# Side-chain swaps in a minibinder against a SnoaL-like protein

The target is a SnoaL-like domain-containing protein from Actinomycetes.

Target sequence: MASANIEAIRASYAGFRDRDIEGILSGMHPDVEWVHPEGMAQYGLGGTKLGHAGIKDFLAHVPTVLGGMKLAPKEFIEQGDRVVVFGTREVTSRRGTTVTLDFVHSWTMRDGRAARMEDIFDTVAFHELIES

Starting binder: GSEGETREERNERADRERAATGRRLMRVVREFAEGSGSDDEVVKRLTRKPDEVFLRALARLLASR

Computed backbone of the complex, before any changes:
Amino acid sequence: MASANIEAIRASYAGFRDRDIEGILSGMHPDVEWVHPEGMAQYGLGGTKLGHAGIKDFLAHVPTVLGGMKLAPKEFIEQGDRVVVFGTREVTSRRGTTVTLDFVHSWTMRDGRAARMEDIFDTVAFHELIES
Amino acid sequence: GSEGETREERNERADRERAATGRRLMRVVREFAEGSGSDDEVVKRLTRKPDEVFLRALARLLASR
Repeated sequence: MASANIEAIRASYAGFRDRDIEGILSGMHPDVEWVHPEGMAQYGLGGTKLGHAGIKDFLAHVPTVLGGMKLAPKEFIEQGDRVVVFGTREVTSRRGTTVTLDFVHSWTMRDGRAARMEDIFDTVAFHELIES
Repeated sequence: GSEGETREERNERADRERAATGRRLMRVVREFAEGSGSDDEVVKRLTRKPDEVFLRALARLLASR
């Protein structure tokens, strides 16, 4: 049986795959910190977004920057209340260029739901995609 | 601010961003190395990823031990 932490995180990824906002949020605390690199701030996507409302705002803003994104989480490493997920994502620019980029998600769990998620990736490669 | 960022200014910004990415990755690895459980398994999992920036940051951290 998979851990409750892993199950909650997988439900959130399934929600992202299915474009199901309630599914995405099902694994998240109402006061979750949703964190992206400051290098993404110029697109309105960097820094810390707070709570379910912050995540909804973030997700609604993504289509103004990208033409698409498909996550492929591949490896999950759990230790205590921490889960690190390695994966790739197919990212499509608004002009239709698609590349595959690596990501690392660093999750901090509390009582079976995420208190924090930090997205870690090469923001320079991401800028180049967005501009292509 | 100037819209006409020079090539050198653009390269310097990219360098800063890649350094920040490396520091975030190193922070994750250090947090896991300090956690309970099997440190070997955690480090092994974190070092497998093909992301070049992640691998460089992790290799540098491990080499400095």

All structures and binding outcomes here are in silico predictions, judged by a model's interface score rather than measured.

## K49R

Lys49, in the binder's second helix, has no lasting contact with the target. What happens when it becomes arginine?

The swap is predicted to be tolerated, so the starting design remains the parent, the best design so far. The pose shifts, but Arg49 finds no steady partner either.

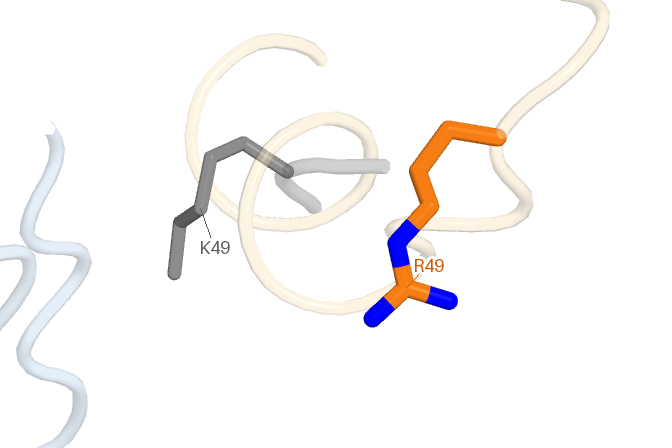
K49R, with the old binder overlaid on the new pose and no target residue in range; close-ups show old side chains gray, new ones orange and target residues blue. Throughout, dashed lines are the polar contacts of just the one model drawn; the text follows the consensus of the predictions, so the two can differ.

## S36D

Binder loop residue Ser36 makes a backbone hydrogen bond to target Gln79. How does aspartate fare here?

It underperforms in silico and is dropped. The model cannot place this variant reliably; an added negative charge may suit the loop poorly.

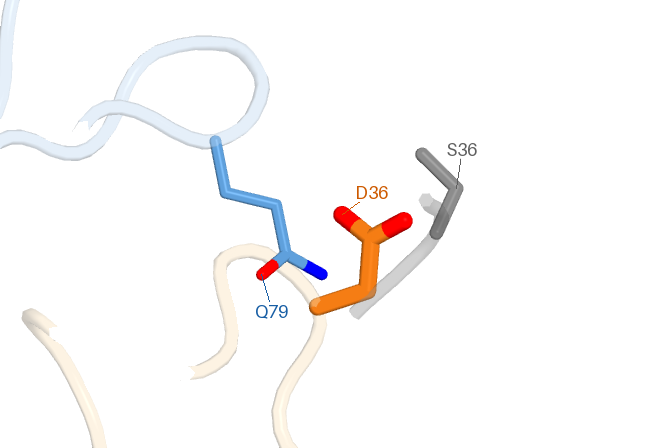
S36D, overlaid on the earlier pose, beside target Gln79.

## E17S/V42Y

In the binder's first helix, Glu17 lies against target Gly39 and His127 and hydrogen-bonds to Thr123 and His127. In its second, Val42 rests on target Gln79. What if they become serine and tyrosine?

The pair is inferior by the score, leaving the parent unchanged. No dependable pose emerges. Serine may be too short or tyrosine too bulky, but this step cannot separate them.

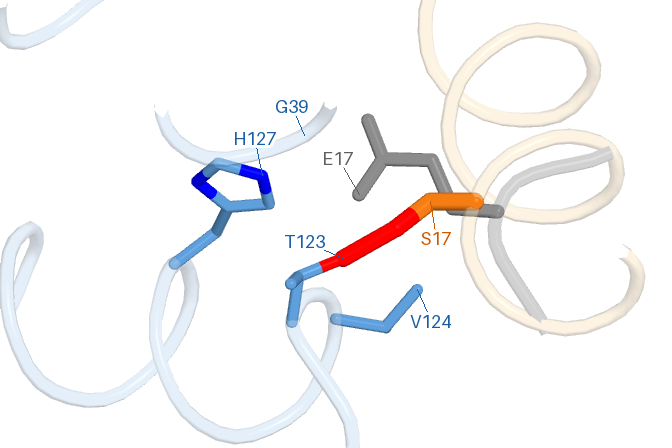
E17S with target Gly39, Thr123, Val124 and His127.

## S36P

What does proline do in place of binder Ser36, whose backbone bonds to target Gln79?

It outperforms the parent by a wide margin in silico and is carried forward. Pro36 only grazes Gln79. Elsewhere, binder Arg45 gains a salt bridge to target Glu75, while binder Glu17 stops packing against target His127. Proline restricts the backbone, so it may hold the loop in a shape that positions the helices well.

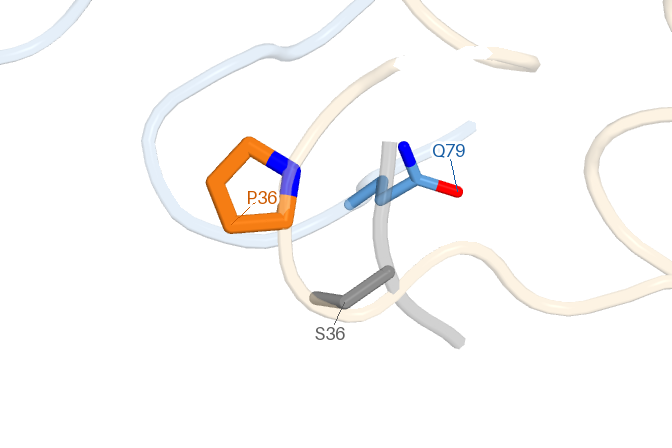
S36P beside target Gln79.

## E17N/L25F

Binder Glu17 hydrogen-bonds to target Thr123 and His127, while Leu25, on the same binder helix, sits against target Val104 and Ile120. How do asparagine and phenylalanine compare?

Together they are predicted to be severely damaging, and neither is kept. The pose is uncertain, and either swap could be responsible.

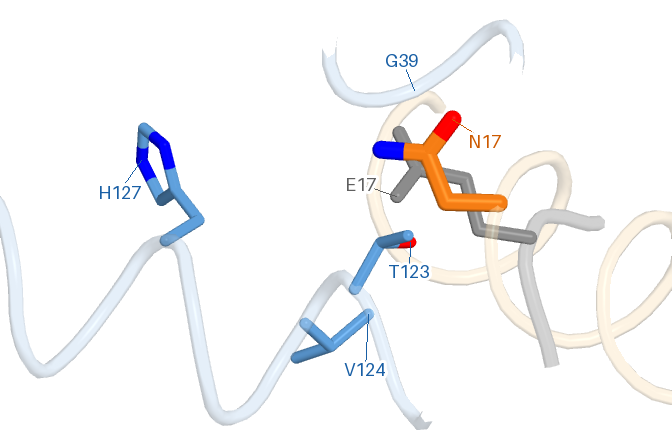
E17N with target Gly39, Thr123, Val124 and His127.

## G37L

Gly37, in the binder's loop, just brushes target Gln79. What follows from putting leucine there?

The variant is far inferior by the score and is discarded. Leu37 has no stable contact and the pose moves: binder Arg45 and Leu46 leave target Ile77, and the Arg45 bridge to target Glu75 breaks. The loop may need a turn that glycine adopts more easily.

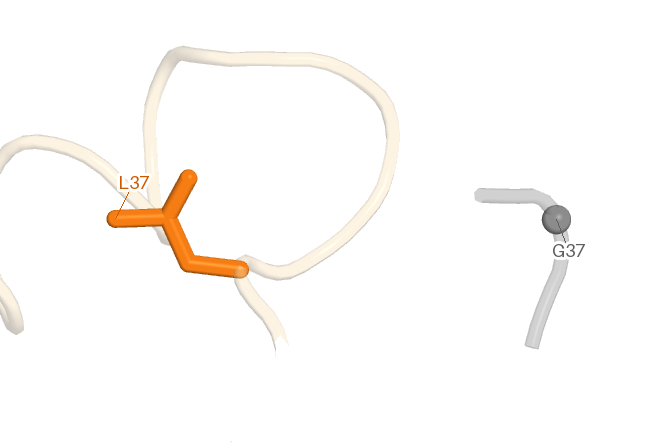
G37L, with the old binder overlaid on the new pose and no target residue in range.

## L25K

Binder Leu25 nestles against target Val104 and Ile120. How does lysine do in its place?

It underperforms badly in silico, so leucine stays. No reliable pose is found, plausibly because burying a charge against these nonpolar side chains is costly.

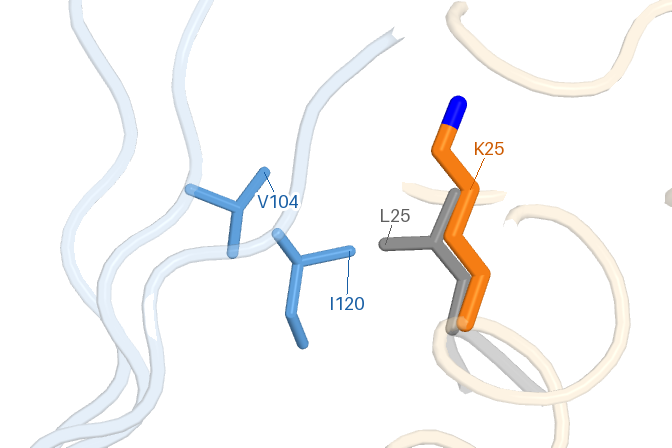
L25K with target Val104 and Ile120.

## R13E

Arg13, in the binder's first helix, skims target Gln42, His127 and Glu131. What does reversing its charge do?

The swap is predicted to be damaging and is set aside. Glu13 holds no steady contact. In the shifted pose, binder Phe32 gains target Ile77, but binder Arg45 loses both Ile77 and target Glu75. Repulsion from target Glu131 may contribute.

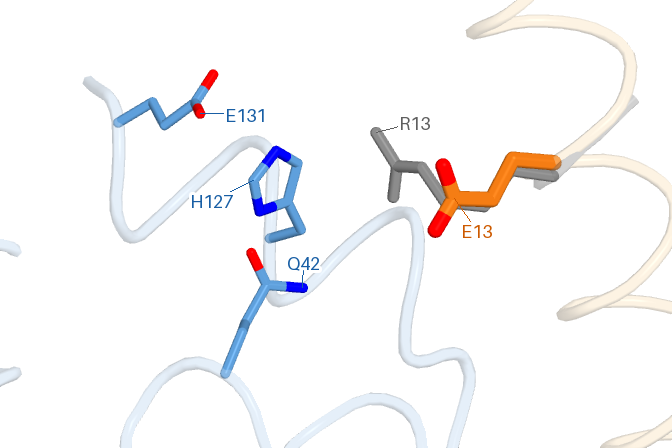
R13E with target Gln42, His127 and Glu131.

## E17I

Suppose binder Glu17, the hydrogen-bond partner of target Thr123 and His127, becomes isoleucine. What results?

By the score, the variant is far inferior, and the parent stands. Its placement is unresolved. Isoleucine's side chain cannot hydrogen-bond, and this single swap suggests a need for a long polar or acidic residue, consistent with the serine and asparagine variants.

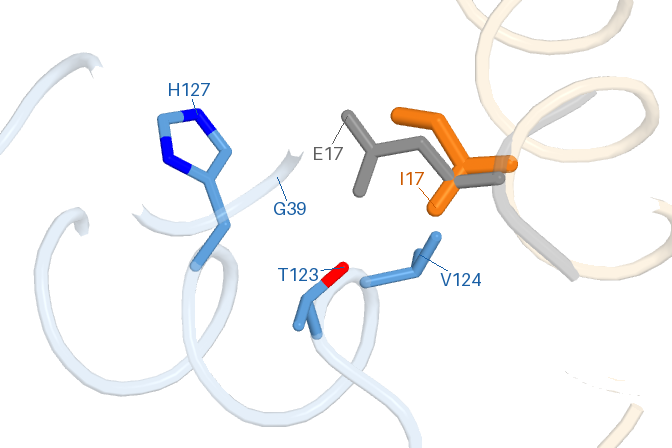
E17I with target Gly39, Thr123, Val124 and His127.

## E34K

Glu34, late in the binder's first helix, makes no persistent target contact. How does lysine compare?

Lysine underperforms in silico and is not adopted. It has no steady partner either, so the contacts do not explain the result.

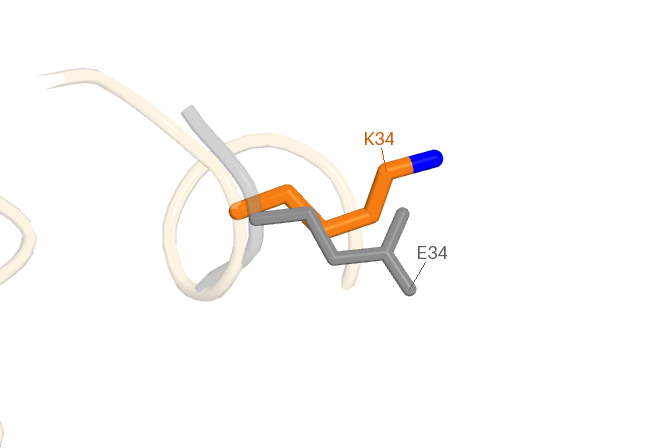
E34K, with no target residue near enough to draw.

## R18L/K49R

Arg18, in the binder's first helix, forms a salt bridge with target Asp122 and leans on Val124. Binder Lys49 now rests on target Phe86. What do leucine and arginine bring?

The pair is predicted to be advantageous and gives the new parent. Leu18 scarcely reaches Val124, while Arg49 keeps Phe86 and bridges to target Glu75. Binder Pro50, Ala57 and Arg60 gain contacts with target Phe86, Asp122 and Ala125, respectively. The second helix may be better seated, though neither swap can take sole credit.

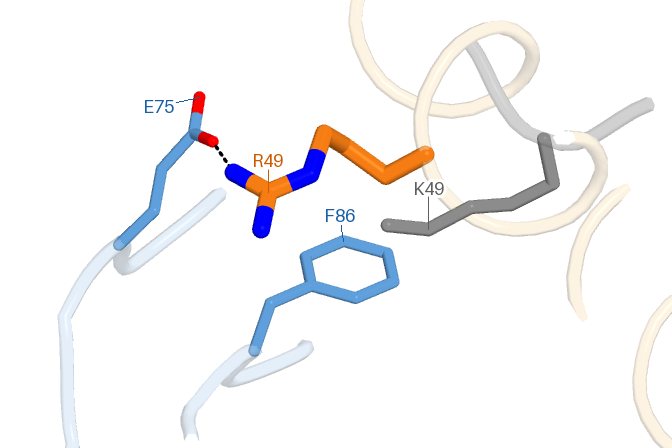
K49R with target Glu75 and Phe86, the old binder overlaid on the new pose.

## G1M/R45Q

The binder's terminal Gly1 grazes target Gln42. Its second-helix Arg45 bridges to target Glu75, hydrogen-bonds to the Phe76 backbone and lies against Ile77. What if they become methionine and glutamine?

This variant underperforms heavily in silico and is dropped. Met1 still grazes Gln42, Gln45 retains only Ile77, and binder Arg56 loses its bridge to target Asp102. Losing arginine's polar contacts is a plausible cause, but the swaps are not tested separately.

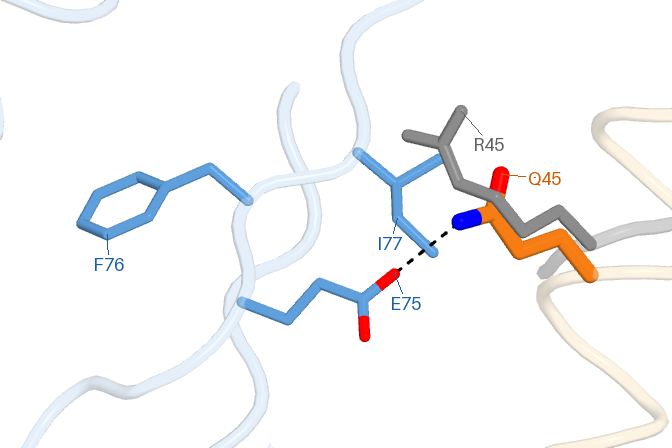
R45Q with target Glu75, Phe76 and Ile77.

## P50A

Pro50, in the binder's second helix, presses on target Phe86. How does alanine fare?

It is far superior by the score, and this variant becomes the parent. Ala50 hardly touches Phe86, but binder Val53 now packs there, and binder Arg45 and Arg49 settle against target Glu75. Replacing proline probably lets the helix form more regularly, outweighing losses such as the bridge from binder Arg24 to target Glu118.

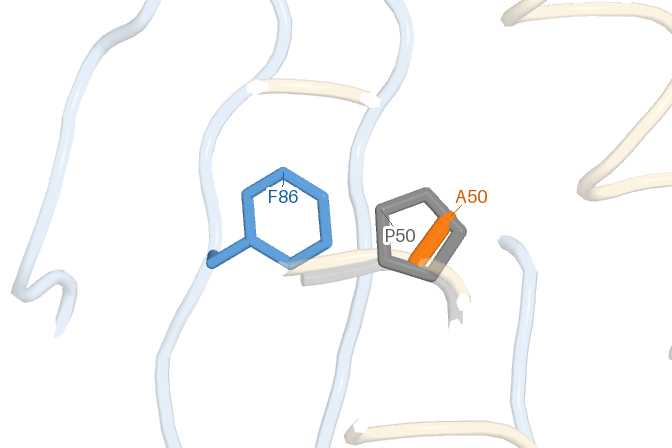
P50A beside target Phe86.

## R49M

Binder Arg49 lies against target Phe86 and Glu75, forming a salt bridge with the latter. What does methionine do here?

The swap is predicted to be highly damaging, so arginine stays. Met49 contacts target Phe86 and Val104, but the bridge is gone, the pose shifts, and binder Arg45 and Leu46 leave target Ile77. A positive charge here probably helps anchor the helix.

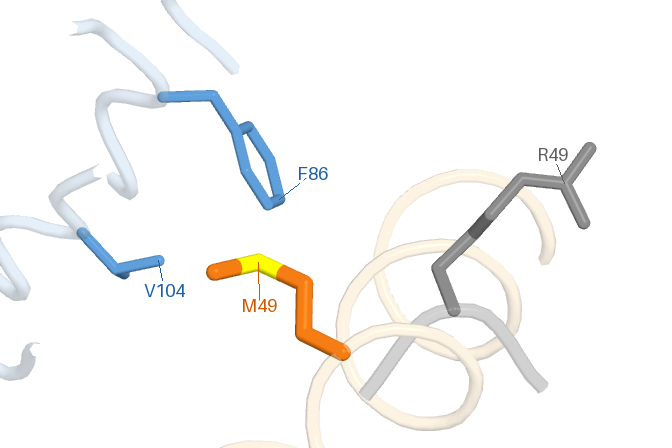
R49M with target Phe86 and Val104, the old binder overlaid on the new pose.

## T21Y

Thr21, in the binder's first helix, hydrogen-bonds to the backbone of target Phe121. What comes of a swap to tyrosine?

The variant is about level with the parent in silico, and threonine is retained. Tyr21 spreads over target Ile120, Phe121 and Asp122, and this packing may offset the lost hydrogen bond.

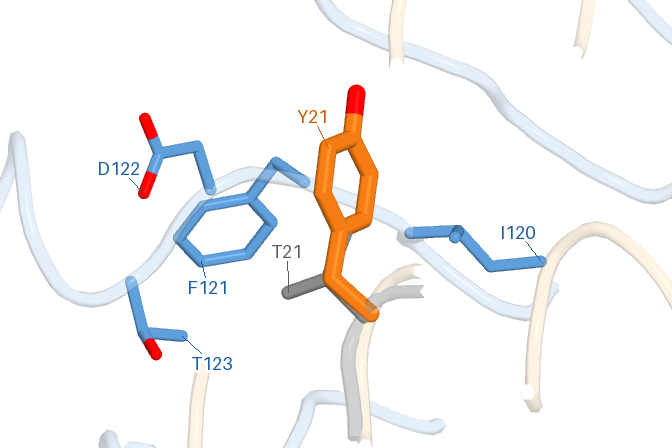
T21Y with target Ile120, Phe121, Asp122 and Thr123.

## R24K/V28I

On the binder's first helix, Arg24 meets target Pro37 and Ile120, and Val28 meets target Ser106. How do lysine and isoleucine compare?

The pair is predicted to be tolerated, without displacing the parent. Lys24 keeps only Ile120, while Ile28 switches to target Val84. Both swaps preserve side-chain character, which may explain the even result.

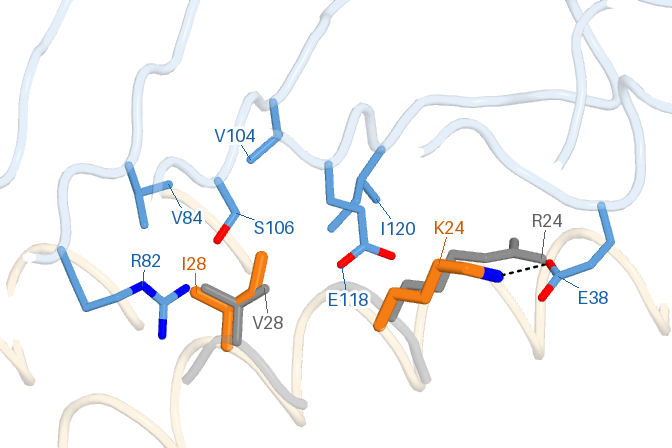
R24K/V28I with target residues including Val84, Ser106 and Ile120.

## L25Y

What happens when tyrosine replaces binder Leu25 against target Val104 and Ile120?

The score hardly moves, and the parent stays. Tyr25 covers the same residues, suggesting that an uncharged ring can supply the packing. Binder Arg27 also comes near the like-charged target Arg116, with no evident net cost.

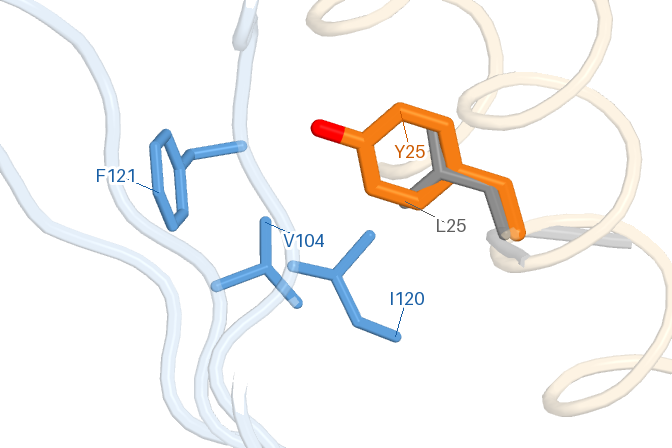
L25Y with target Val104, Ile120 and Phe121.

## V53M

Val53, in the binder's second helix, touches target Phe86, Asp102 and Val104. What does methionine change?

In silico the two designs are comparable, so valine remains. Met53 keeps Asp102 and reaches target Phe121 instead of Phe86 and Val104, apparently an even trade of nonpolar surfaces.

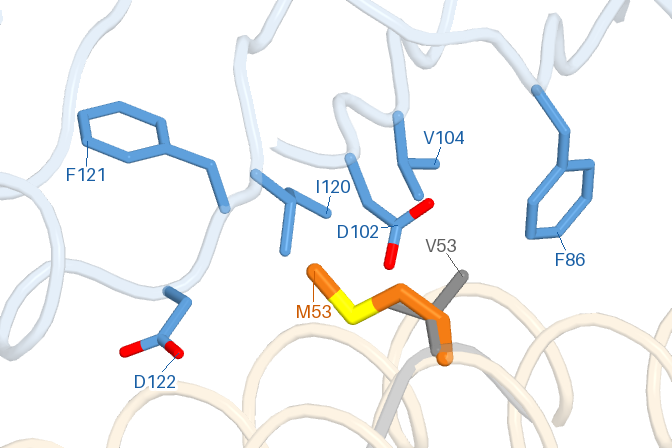
V53M with target residues including Phe86, Asp102, Val104 and Phe121.

## R49K

Binder Arg49 pairs with target Glu75 and rests on Phe86. How does lysine do in this parent?

It is predicted to be tolerated, and the parent is unchanged. Lys49 preserves both the packing and the salt bridge. Set beside methionine, this suggests that the charge matters more than which residue carries it.

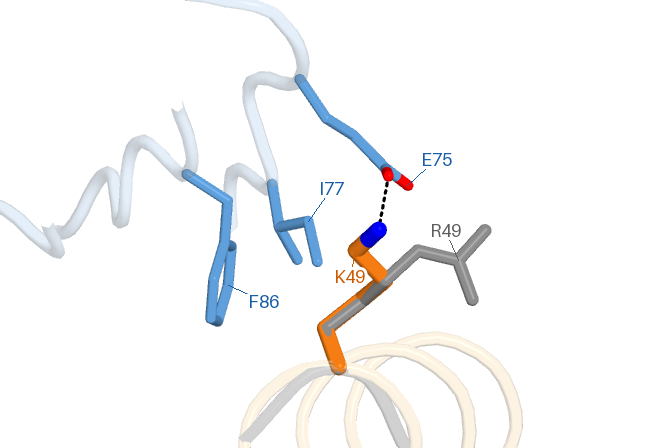
R49K with target Glu75, Ile77 and Phe86.

## R18L/S36P/K49R/P50A

The best design overall carries these four swaps and is far superior to the start by the score, with a confidently predicted interface.

Final binder: GSEGETREERNERADRELAATGRRLMRVVREFAEGPGSDDEVVKRLTRRADEVFLRALARLLASR

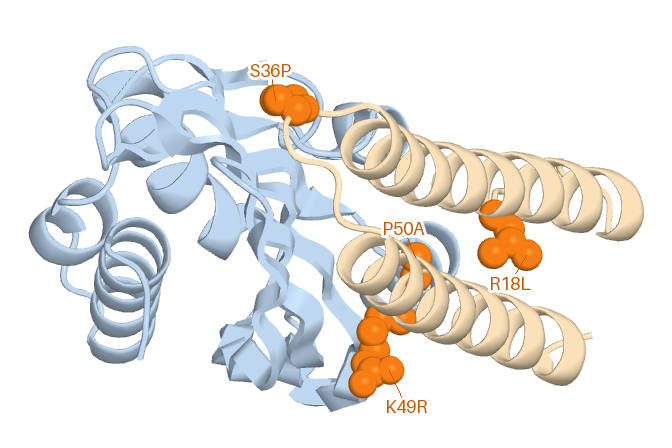
The final complex, with the target pale blue, the binder pale orange and side chains that differ from the start as orange spheres.

## What this target wants from a binder

The predictions favor nonpolar packing against the target's strands, flanked by complementary charges. Binder Leu25, Phe32, Leu46 and Val53 together cover target Ile77, Val84, Phe86, Val104 and Ile120. There is some latitude: tyrosine is tolerated at binder position 21 or 25, and methionine at 53.

Facing target Glu75, the model prefers arginine or lysine at binder position 49, and probably arginine at 45. Glutamate at binder position 17, bonded to target Thr123, fares best among the variants tried. Binder Arg27, Glu31 and Arg56 also form modelled salt bridges with target Glu118, Arg82 and Asp102, respectively, though no step tests them.

Backbone shape appears to matter too, since the largest predicted gains come from placing proline at loop position 36 and replacing it with alanine at helix position 50. The predictions argue against lysine at binder position 25, isoleucine at 17, aspartate at 36, leucine at 37 and loss of charge at 49. They also disfavor charge reversals at 13 and 34, even though those binder residues make little or no contact with the target.